# Side-chain replacements in a minibinder against Fructobacillus SecB

Target, the preprotein translocase subunit SecB from Fructobacillus: MTRLLYSKNRVYNINYNFNPDKSFENHEKVKISLINAKVGFPDKGPWDEAIINIDVGVETKVNEEMFRTLSFSVRFFFKIKGDIENVTEKFVMDQGYGTIMSNIQALIKSISEIGGNIPIIINDINPNIENITDVE

Starting design, a 72-residue minibinder: MTKEEMLKKLEEQYEKLKDKGPVNFMLQMFVIFGMPLKFGFEMYDVVDDPNLTDEEKLEKLKEIVDRFADSQ

The two are predicted to dock like this:
């Protein structure tokens, strides 16, 4: 049975800006974008790695004014176990989605704390995955 | 969010993302609606279908959102 095992990620092009002259309030409104998603996987051996590359953007507003912006790119790497001929774009996304969303949420939280700011915590971009009994 | 609000956001996102491919559209639907993967992959298949016009795709996507809203 073909499956993906998460290996690592690489984060790059980190840009984090905020206006130090603005007070932070409980009313920070957050907008997130995931763009330029690219999925890569081999057609044939000997390559056995799949990737998902996503550009992440975060913008926030306080009192309708921009407060902070955060952007980065992240590449996720997965090891393909089993027959690589069964790997498709949908398969990579299905197998990798939960991992990439958890990691993106953690990255946003960690980076947004830089400079003494309240962390941006995102709980709603991780869809429910149907409980599937794993065959061991 | 109400069903009418969901449908309005869906239309806005389709116009914005229709030429960006099914993965990008599906990801944005997860971000905006927090929908289960099964609905996202249904949307993936609609957007990826070369035999559908933009109007047909949008109508099918609205049907998927309607089912998601009713499941809430």
């Amino acid at each position: 049975m073909t499956r993906l095992l998460y290996s690592k990620n690489r984060v790059y092009n980190i840009n984090y800006n905020f206006n130090p002259d603005k007070s932070f309030e409980n009313h920070e409104k957050v907008k997130i974008s995931l763009i330029n998603a690219k999925v890569g996987f081999p057609d044939k051996g000997p390559w056995d790695e799949a990737i998902i590359n996503i550009d992440v953007g975060v913008e926030t507003k306080v009192n309708e004014e921009m407060f902070r912006t955060l952007s980065f790119s992240v590449r996720f790497f997965f090891k393909i176990k089993g027959d690589i001929e069964n790997v498709t774009e949908k398969f990579v996304m299905d197998q990798g989605y939960g991992t990439i969303m958890s990691n993106i949420q953690a990255l946003i939280k960690s980076i947004s704390e830089i400079g003494g700011n309240i962390p941006i915590i995102i709980n709603d971009i991780n869809p429910n995955i149907e409980n599937i009994t794993d065959v061991e | 969010m109400t069903k009418e609000e969901m449908l309005k956001k869906l239309e806005e996102q389709y116009e914005k993302l229709k030429d960006k491919g099914p993965v990008n559209f599906m990801l944005q639907m997860f971000v905006i609606f927090g929908m289960p993967l099964k609905f996202g992959f249904e949307m993936y298949d609609v957007v990826d279908d070369p035999n559908l016009t933009d109007e047909e795709k949008l109508e099918k996507l609205k049907e998927i959102v309607d089912r998601f809203a009713d499941s809430q």

The site combined a helical face of the target, bearing Glu89, Lys90, Met93, Asp94 and Tyr97, with neighbouring strands and loops. The binder's helix 2 lay across Met93 and Tyr97 and reached the strand at Asn36 and Ala37, while its helix 3 ran past the charged residues. All structures and outcomes here are unverified predictions from a model, not measurements.

## Helices 2 and 3 across Met93 and Glu89

Round 1 paired L27F with L37Q. The variant's engagement with the target likely remained steady. The binder's Leu27 had touched target Met93 and Tyr97, and phenylalanine also reached Leu34, Ala37, Ile54 and Met101. Glutamine at binder position 37 kept target Tyr97 but lost Pro127. A gain and a loss may have cancelled, and the starting sequence remained the working design.

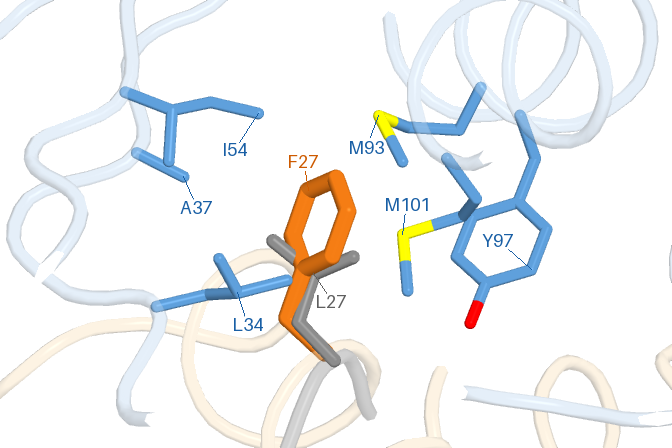
L27F, with the old side chain in gray, the new in orange, and target residues including Ile54, Met93 and Tyr97 in blue. Only one of the repeated predictions is pictured each time, with dashes for its possible hydrogen bonds; some don't hold up in repeat predictions, and the text doesn't count them.

Round 2 logged Y44F. Predicted affinity: maintained. The binder's Tyr44 had rested against target Glu89 and Lys90, hydrogen-bonding to Glu89. Phenylalanine kept the packing without that bond, and binder Leu27 slipped off target Tyr97. The hydroxyl appeared dispensable, but the replacement was not kept.

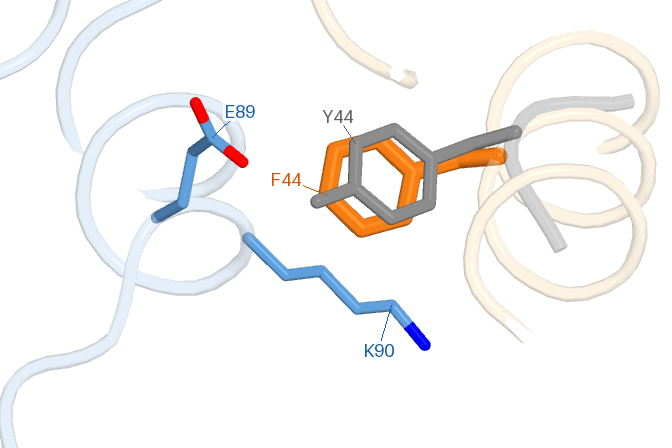
Y44F beside target Glu89 and Lys90.

In terms of predicted binding, Y44I in round 3 was a large step backward from the working design. The model could not place this variant reliably. Isoleucine is shorter than tyrosine and branches near the backbone, so it may have failed to cover the carbon stems of target Glu89 and Lys90 as a flat ring could.

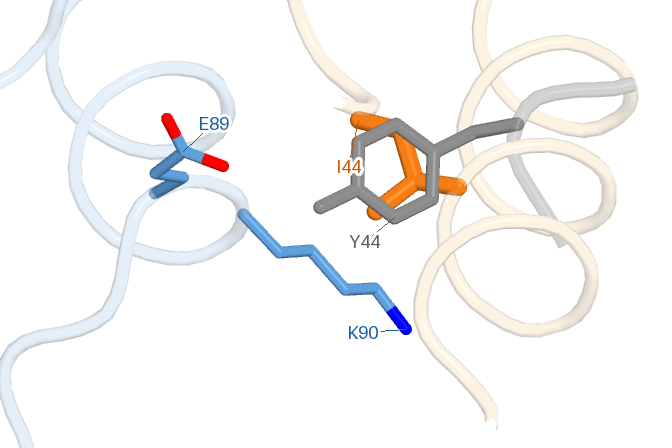
Y44I with target Glu89 and Lys90.

With M26L in round 4, engagement with the target likely held level. Both methionine and leucine leaned on target Met93, suggesting that either medium-sized hydrophobic side chain served. The working design retained Met26.

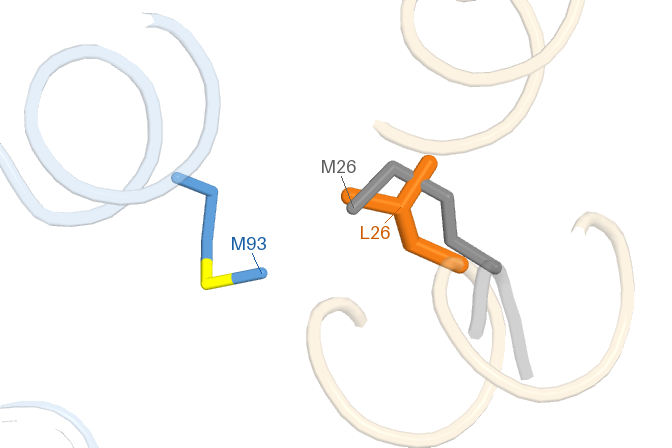
M26L next to target Met93.

Round 5 logged N24V with Y44D. Predicted affinity: much worsened, with no trustworthy docking arrangement. Valine could not make the hydrogen bonds from binder Asn24 to the backbone of target Asn36 and Ala37. Aspartate removed the ring at position 44 and would bring negative charge near target Glu89. Either could have been responsible, and both were dropped.

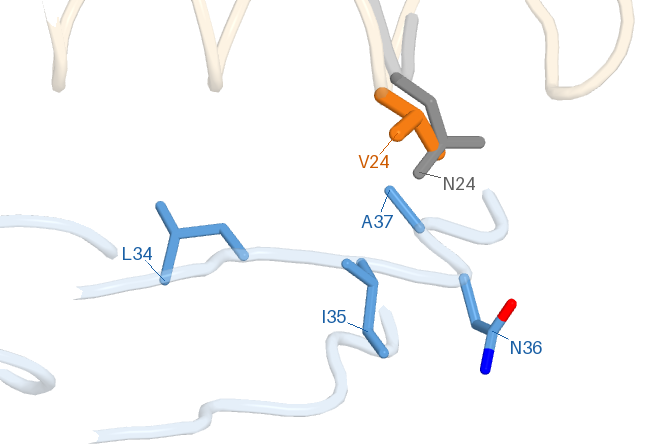
N24V, laid onto the earlier design's pose, near target Ile35, Asn36 and Ala37.

## Helix 3 beside Lys90 and Asp94

For predicted binding, F41L in round 6 was a large improvement over the working design. The binder's Phe41 had contacted target Lys90, Met93 and Asp94, whereas leucine met only Lys90 and Asp94, and the pose shifted. Binder Leu27 traded target Tyr97 for Ile54, binder Phe30 gained target Met101, and binder Tyr44 hydrogen-bonded to the target's Lys90 backbone, although binder Leu37 left target Pro127. The smaller side chain plausibly let the helices seat better. This variant became the working design.

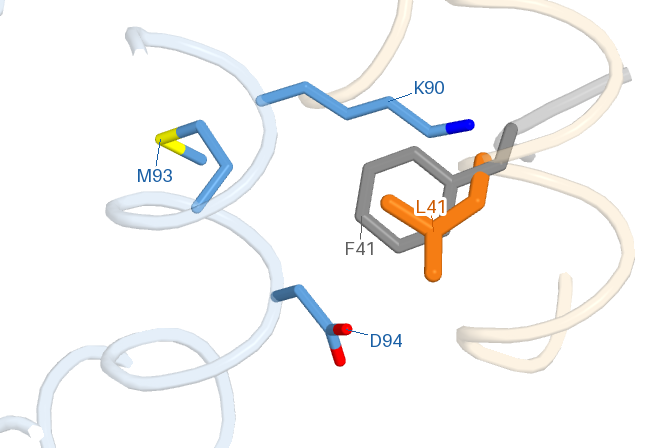
F41L against target Lys90, Met93 and Asp94.

Round 7 combined M35Q and L41V, and engagement with the target likely faded sharply. The binder's loop residue Met35 had grazed target Tyr97, while glutamine found no lasting partner. Valine kept target Asp94 but lost Lys90, and the pose moved, bringing binder Leu37 onto Asp94. Valine may have been too short, though the loop replacement could have shared the cost. Neither was kept.

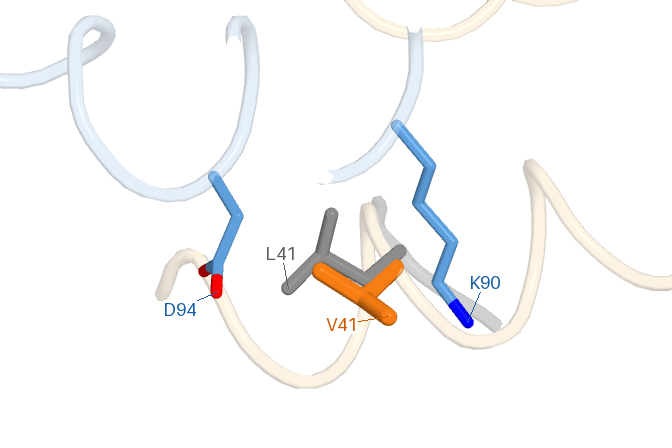
L41V with target Lys90 and Asp94.

Round 8 logged Y44F again, now alongside Leu41. Expected affinity: maintained. The ring still lay against target Glu89 and Lys90, and losing the hydrogen bonds to both carried no evident cost. This again pointed to the ring as the useful part. Tyr44 stayed in the working design.

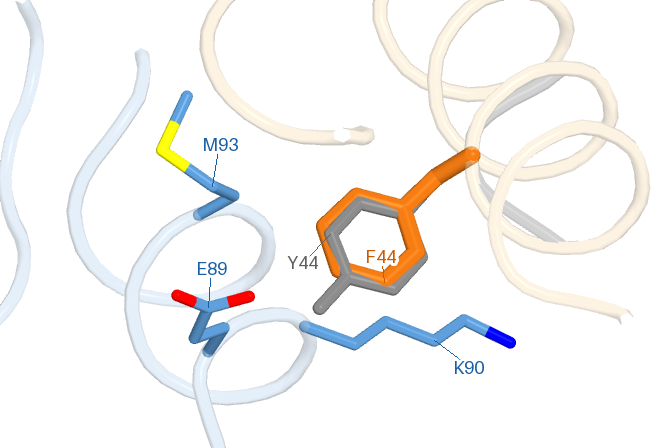
Y44F near target Glu89, Lys90 and Met93.

## Helix 1

In modelled binding, L17H in round 9 was a step backward from the working design. Neither side chain touched the target consistently, yet the pose shifted. Binder Gln28 gained a hydrogen bond to the target's Leu34 backbone, while binder Tyr44 lost its bond to that of Lys90. Histidine, being more polar, may have disturbed the binder's own packing. Leu17 was retained.

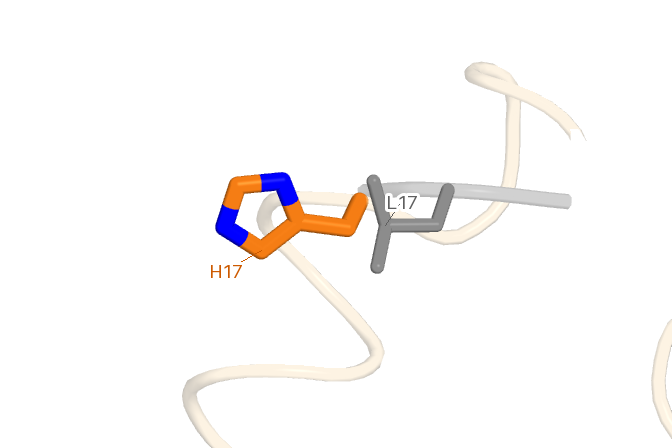
L17H, with no target residue close enough to be drawn.

In round 10, the K9E variant's engagement with the target likely remained steady. Neither lysine nor glutamate had a persistent target partner in this pose, which probably explained the indifference to charge reversal. The working design kept Lys9.

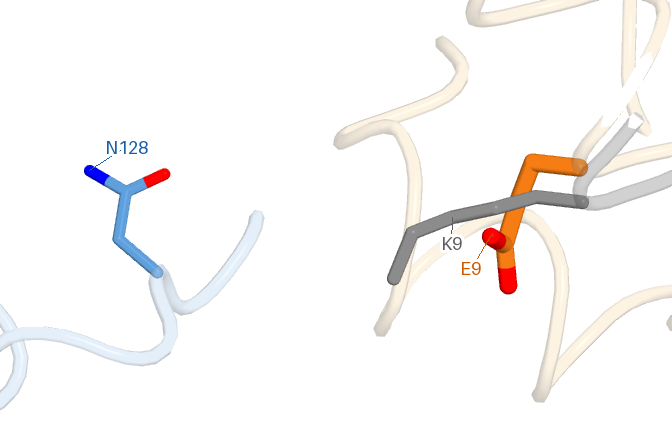
K9E with target Asn128.

## Helix 2 between the target's strands and helices

Round 11 logged V23F. Predicted affinity: much worsened. The binder's Val23 had nestled among target Val39, Glu89 and Met93. Phenylalanine added Ala37 and Ile52, while binder Tyr44 lost its bond to the target's Lys90 backbone. Despite touching more of the target, the ring probably crowded a space suited to valine, and it was discarded.

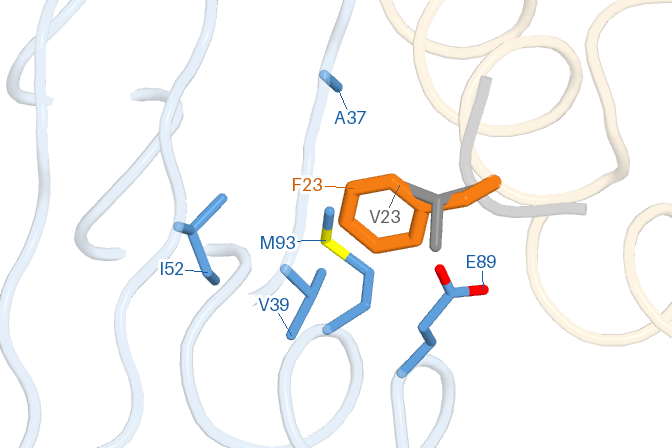
V23F among target Ala37, Val39, Ile52, Glu89 and Met93.

For computed binding, F30L in round 12 was neither a gain nor a loss. The binder's Phe30 had spanned target Tyr97, Met101 and Ile125, and leucine held only Tyr97. Binder Leu27 moved from target Ile54 back to Tyr97, perhaps compensating. Binder Tyr44 again lost its backbone bond, so that loss alone seemed unlikely to explain earlier setbacks. Phe30 stayed.

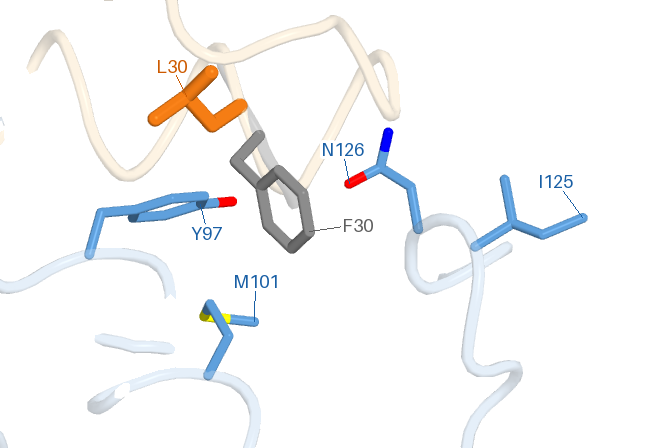
F30L facing target Tyr97, Met101 and Ile125.

Round 13 brought F30R and V31F together, and the variant's engagement likely fell steeply. Arginine kept only target Tyr97. Phenylalanine at position 31 exchanged valine's partners, target Leu34 and Pro127, for Ile32, Met101 and Ile125. The pose shifted, moving binder Leu37 from target Tyr97 to Asp94. Charge on a hydrophobic patch, added bulk, or both could have done the damage, and the pair was set aside.

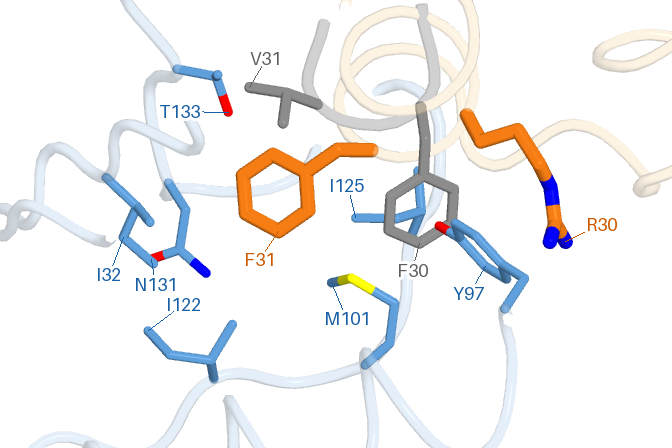
F30R and V31F with target Ile32, Tyr97, Met101 and Ile125.

## Helix 3 and the neighbouring stretch of helix 2

Round 14 logged L37F. Expected affinity: greatly worsened. Leucine and phenylalanine both lay against target Tyr97, so the contacts did not explain the drop. The working design kept Leu37.

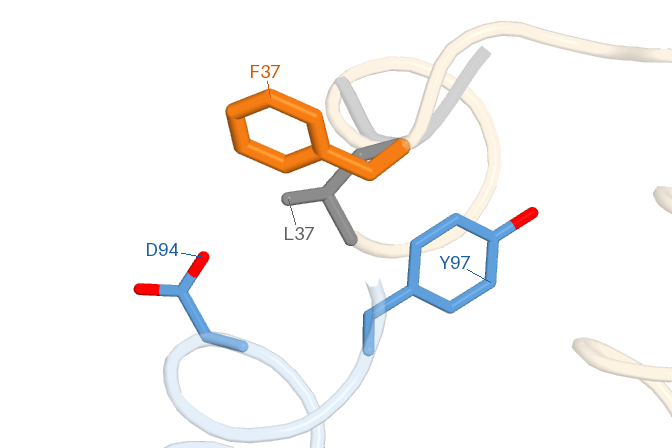
L37F beside target Asp94 and Tyr97.

In terms of predicted binding, Y44V in round 15 fell far behind the working design. Valine touched target Lys90 but lost Glu89 and the tyrosine's hydrogen bonds. A new bond from binder Gln28 to the target's Leu34 backbone did not make up for it. As with isoleucine, a short, branched side chain seemed unable to replace the ring, and it was not adopted.

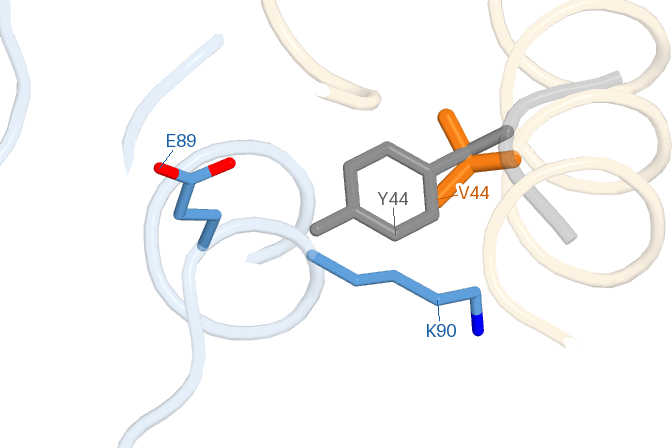
Y44V with target Glu89 and Lys90.

Round 16 joined V31A to Y44M, and engagement with the target likely weakened greatly. Alanine gave up valine's packing against target Leu34 and Pro127, only brushing Ile32, Pro127 and Asn128. Methionine reached target Glu89, Lys90 and Met93, without a ring or hydrogen bonds, and binder Phe30 lost target Met101. The replacements' effects could not be separated, and neither went forward.

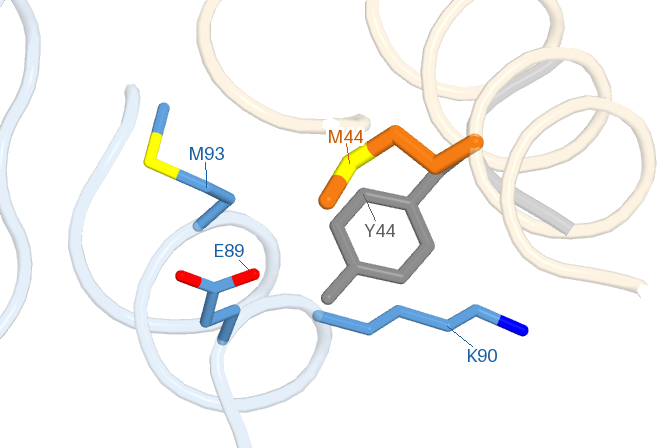
Y44M against target Glu89, Lys90 and Met93.

Round 17 logged Q28L with Y44F. Predicted affinity: improved. The binder's Gln28 had only skimmed target Leu34, whereas leucine settled against Ile35 and Val135. Phe44 kept the ring on target Glu89 and Lys90. In the shifted pose, binder Leu17, Leu27 and Phe30 gained target Val135, Ile35 and Gln105, respectively. Binder Asn24 lost its bond to target Asn36, and binder Val31 left target Leu34.

Because Y44F alone had been neutral in round 8, the gain probably came from Leu28 finding hydrophobic partners. Both replacements entered the working design.

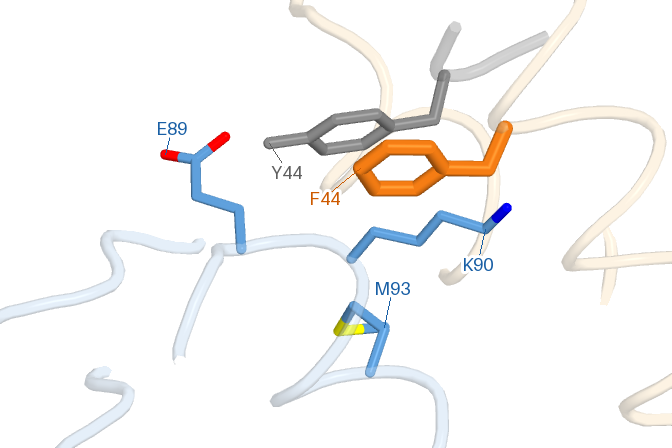
Y44F with target Glu89, Lys90 and Met93.

For modelled binding, F44N in round 18 was a large step backward, and the binder's placement became uncertain. Small, polar asparagine presumably could not supply the broad surface that phenylalanine had laid over target Glu89 and Lys90. Phe44 was retained.

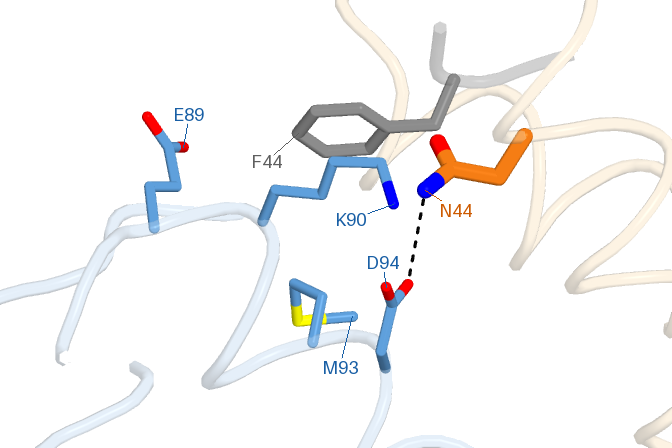
F44N near target Glu89, Lys90, Met93 and Asp94.

## The assembled interface

The best design overall came from round 17 and carried Q28L, F41L and Y44F. Its interface was modelled with confidence, and it was predicted to bind far better than the starting design.

Final sequence: MTKEEMLKKLEEQYEKLKDKGPVNFMLLMFVIFGMPLKFGLEMFDVVDDPNLTDEEKLEKLKEIVDRFADSQ

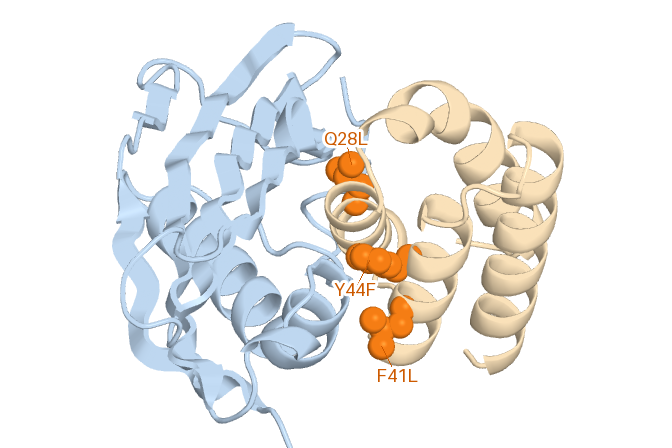
The whole final complex, with the target in pale blue, the binder in pale orange, and side chains that differ from the start as orange spheres.

## What this target wants from a binder

The predictions favored a hydrophobic helix 2 with side chains sized to fit. That meant small valine at binder position 23 beside target Val39 and Met93, and leucines at 27 and 28 against target Ile35, with Leu28 and helix 1's Leu17 reaching target Val135. Position 26 accepted methionine or leucine, and position 30 phenylalanine or leucine against target Tyr97.

On helix 3, they favored leucine at 37 against target Tyr97, leucine at 41 against target Lys90 and Asp94, and an aromatic ring at 44 over target Glu89 and Lys90, with the hydroxyl optional. Polar contacts in the final model included binder Asn24 with the target's Ala37 backbone, and salt bridges from binder Asp45 and Lys9 to target Lys90 and Asp134, though none was tested alone in that pose.

The predictions argued against phenylalanine at binder positions 23, 37 and 41, histidine at 17, and isoleucine, valine or asparagine at 44. Replacements that lost only in pairs remained suspects. Overall, fit appeared to matter more than how much of the target a side chain touched.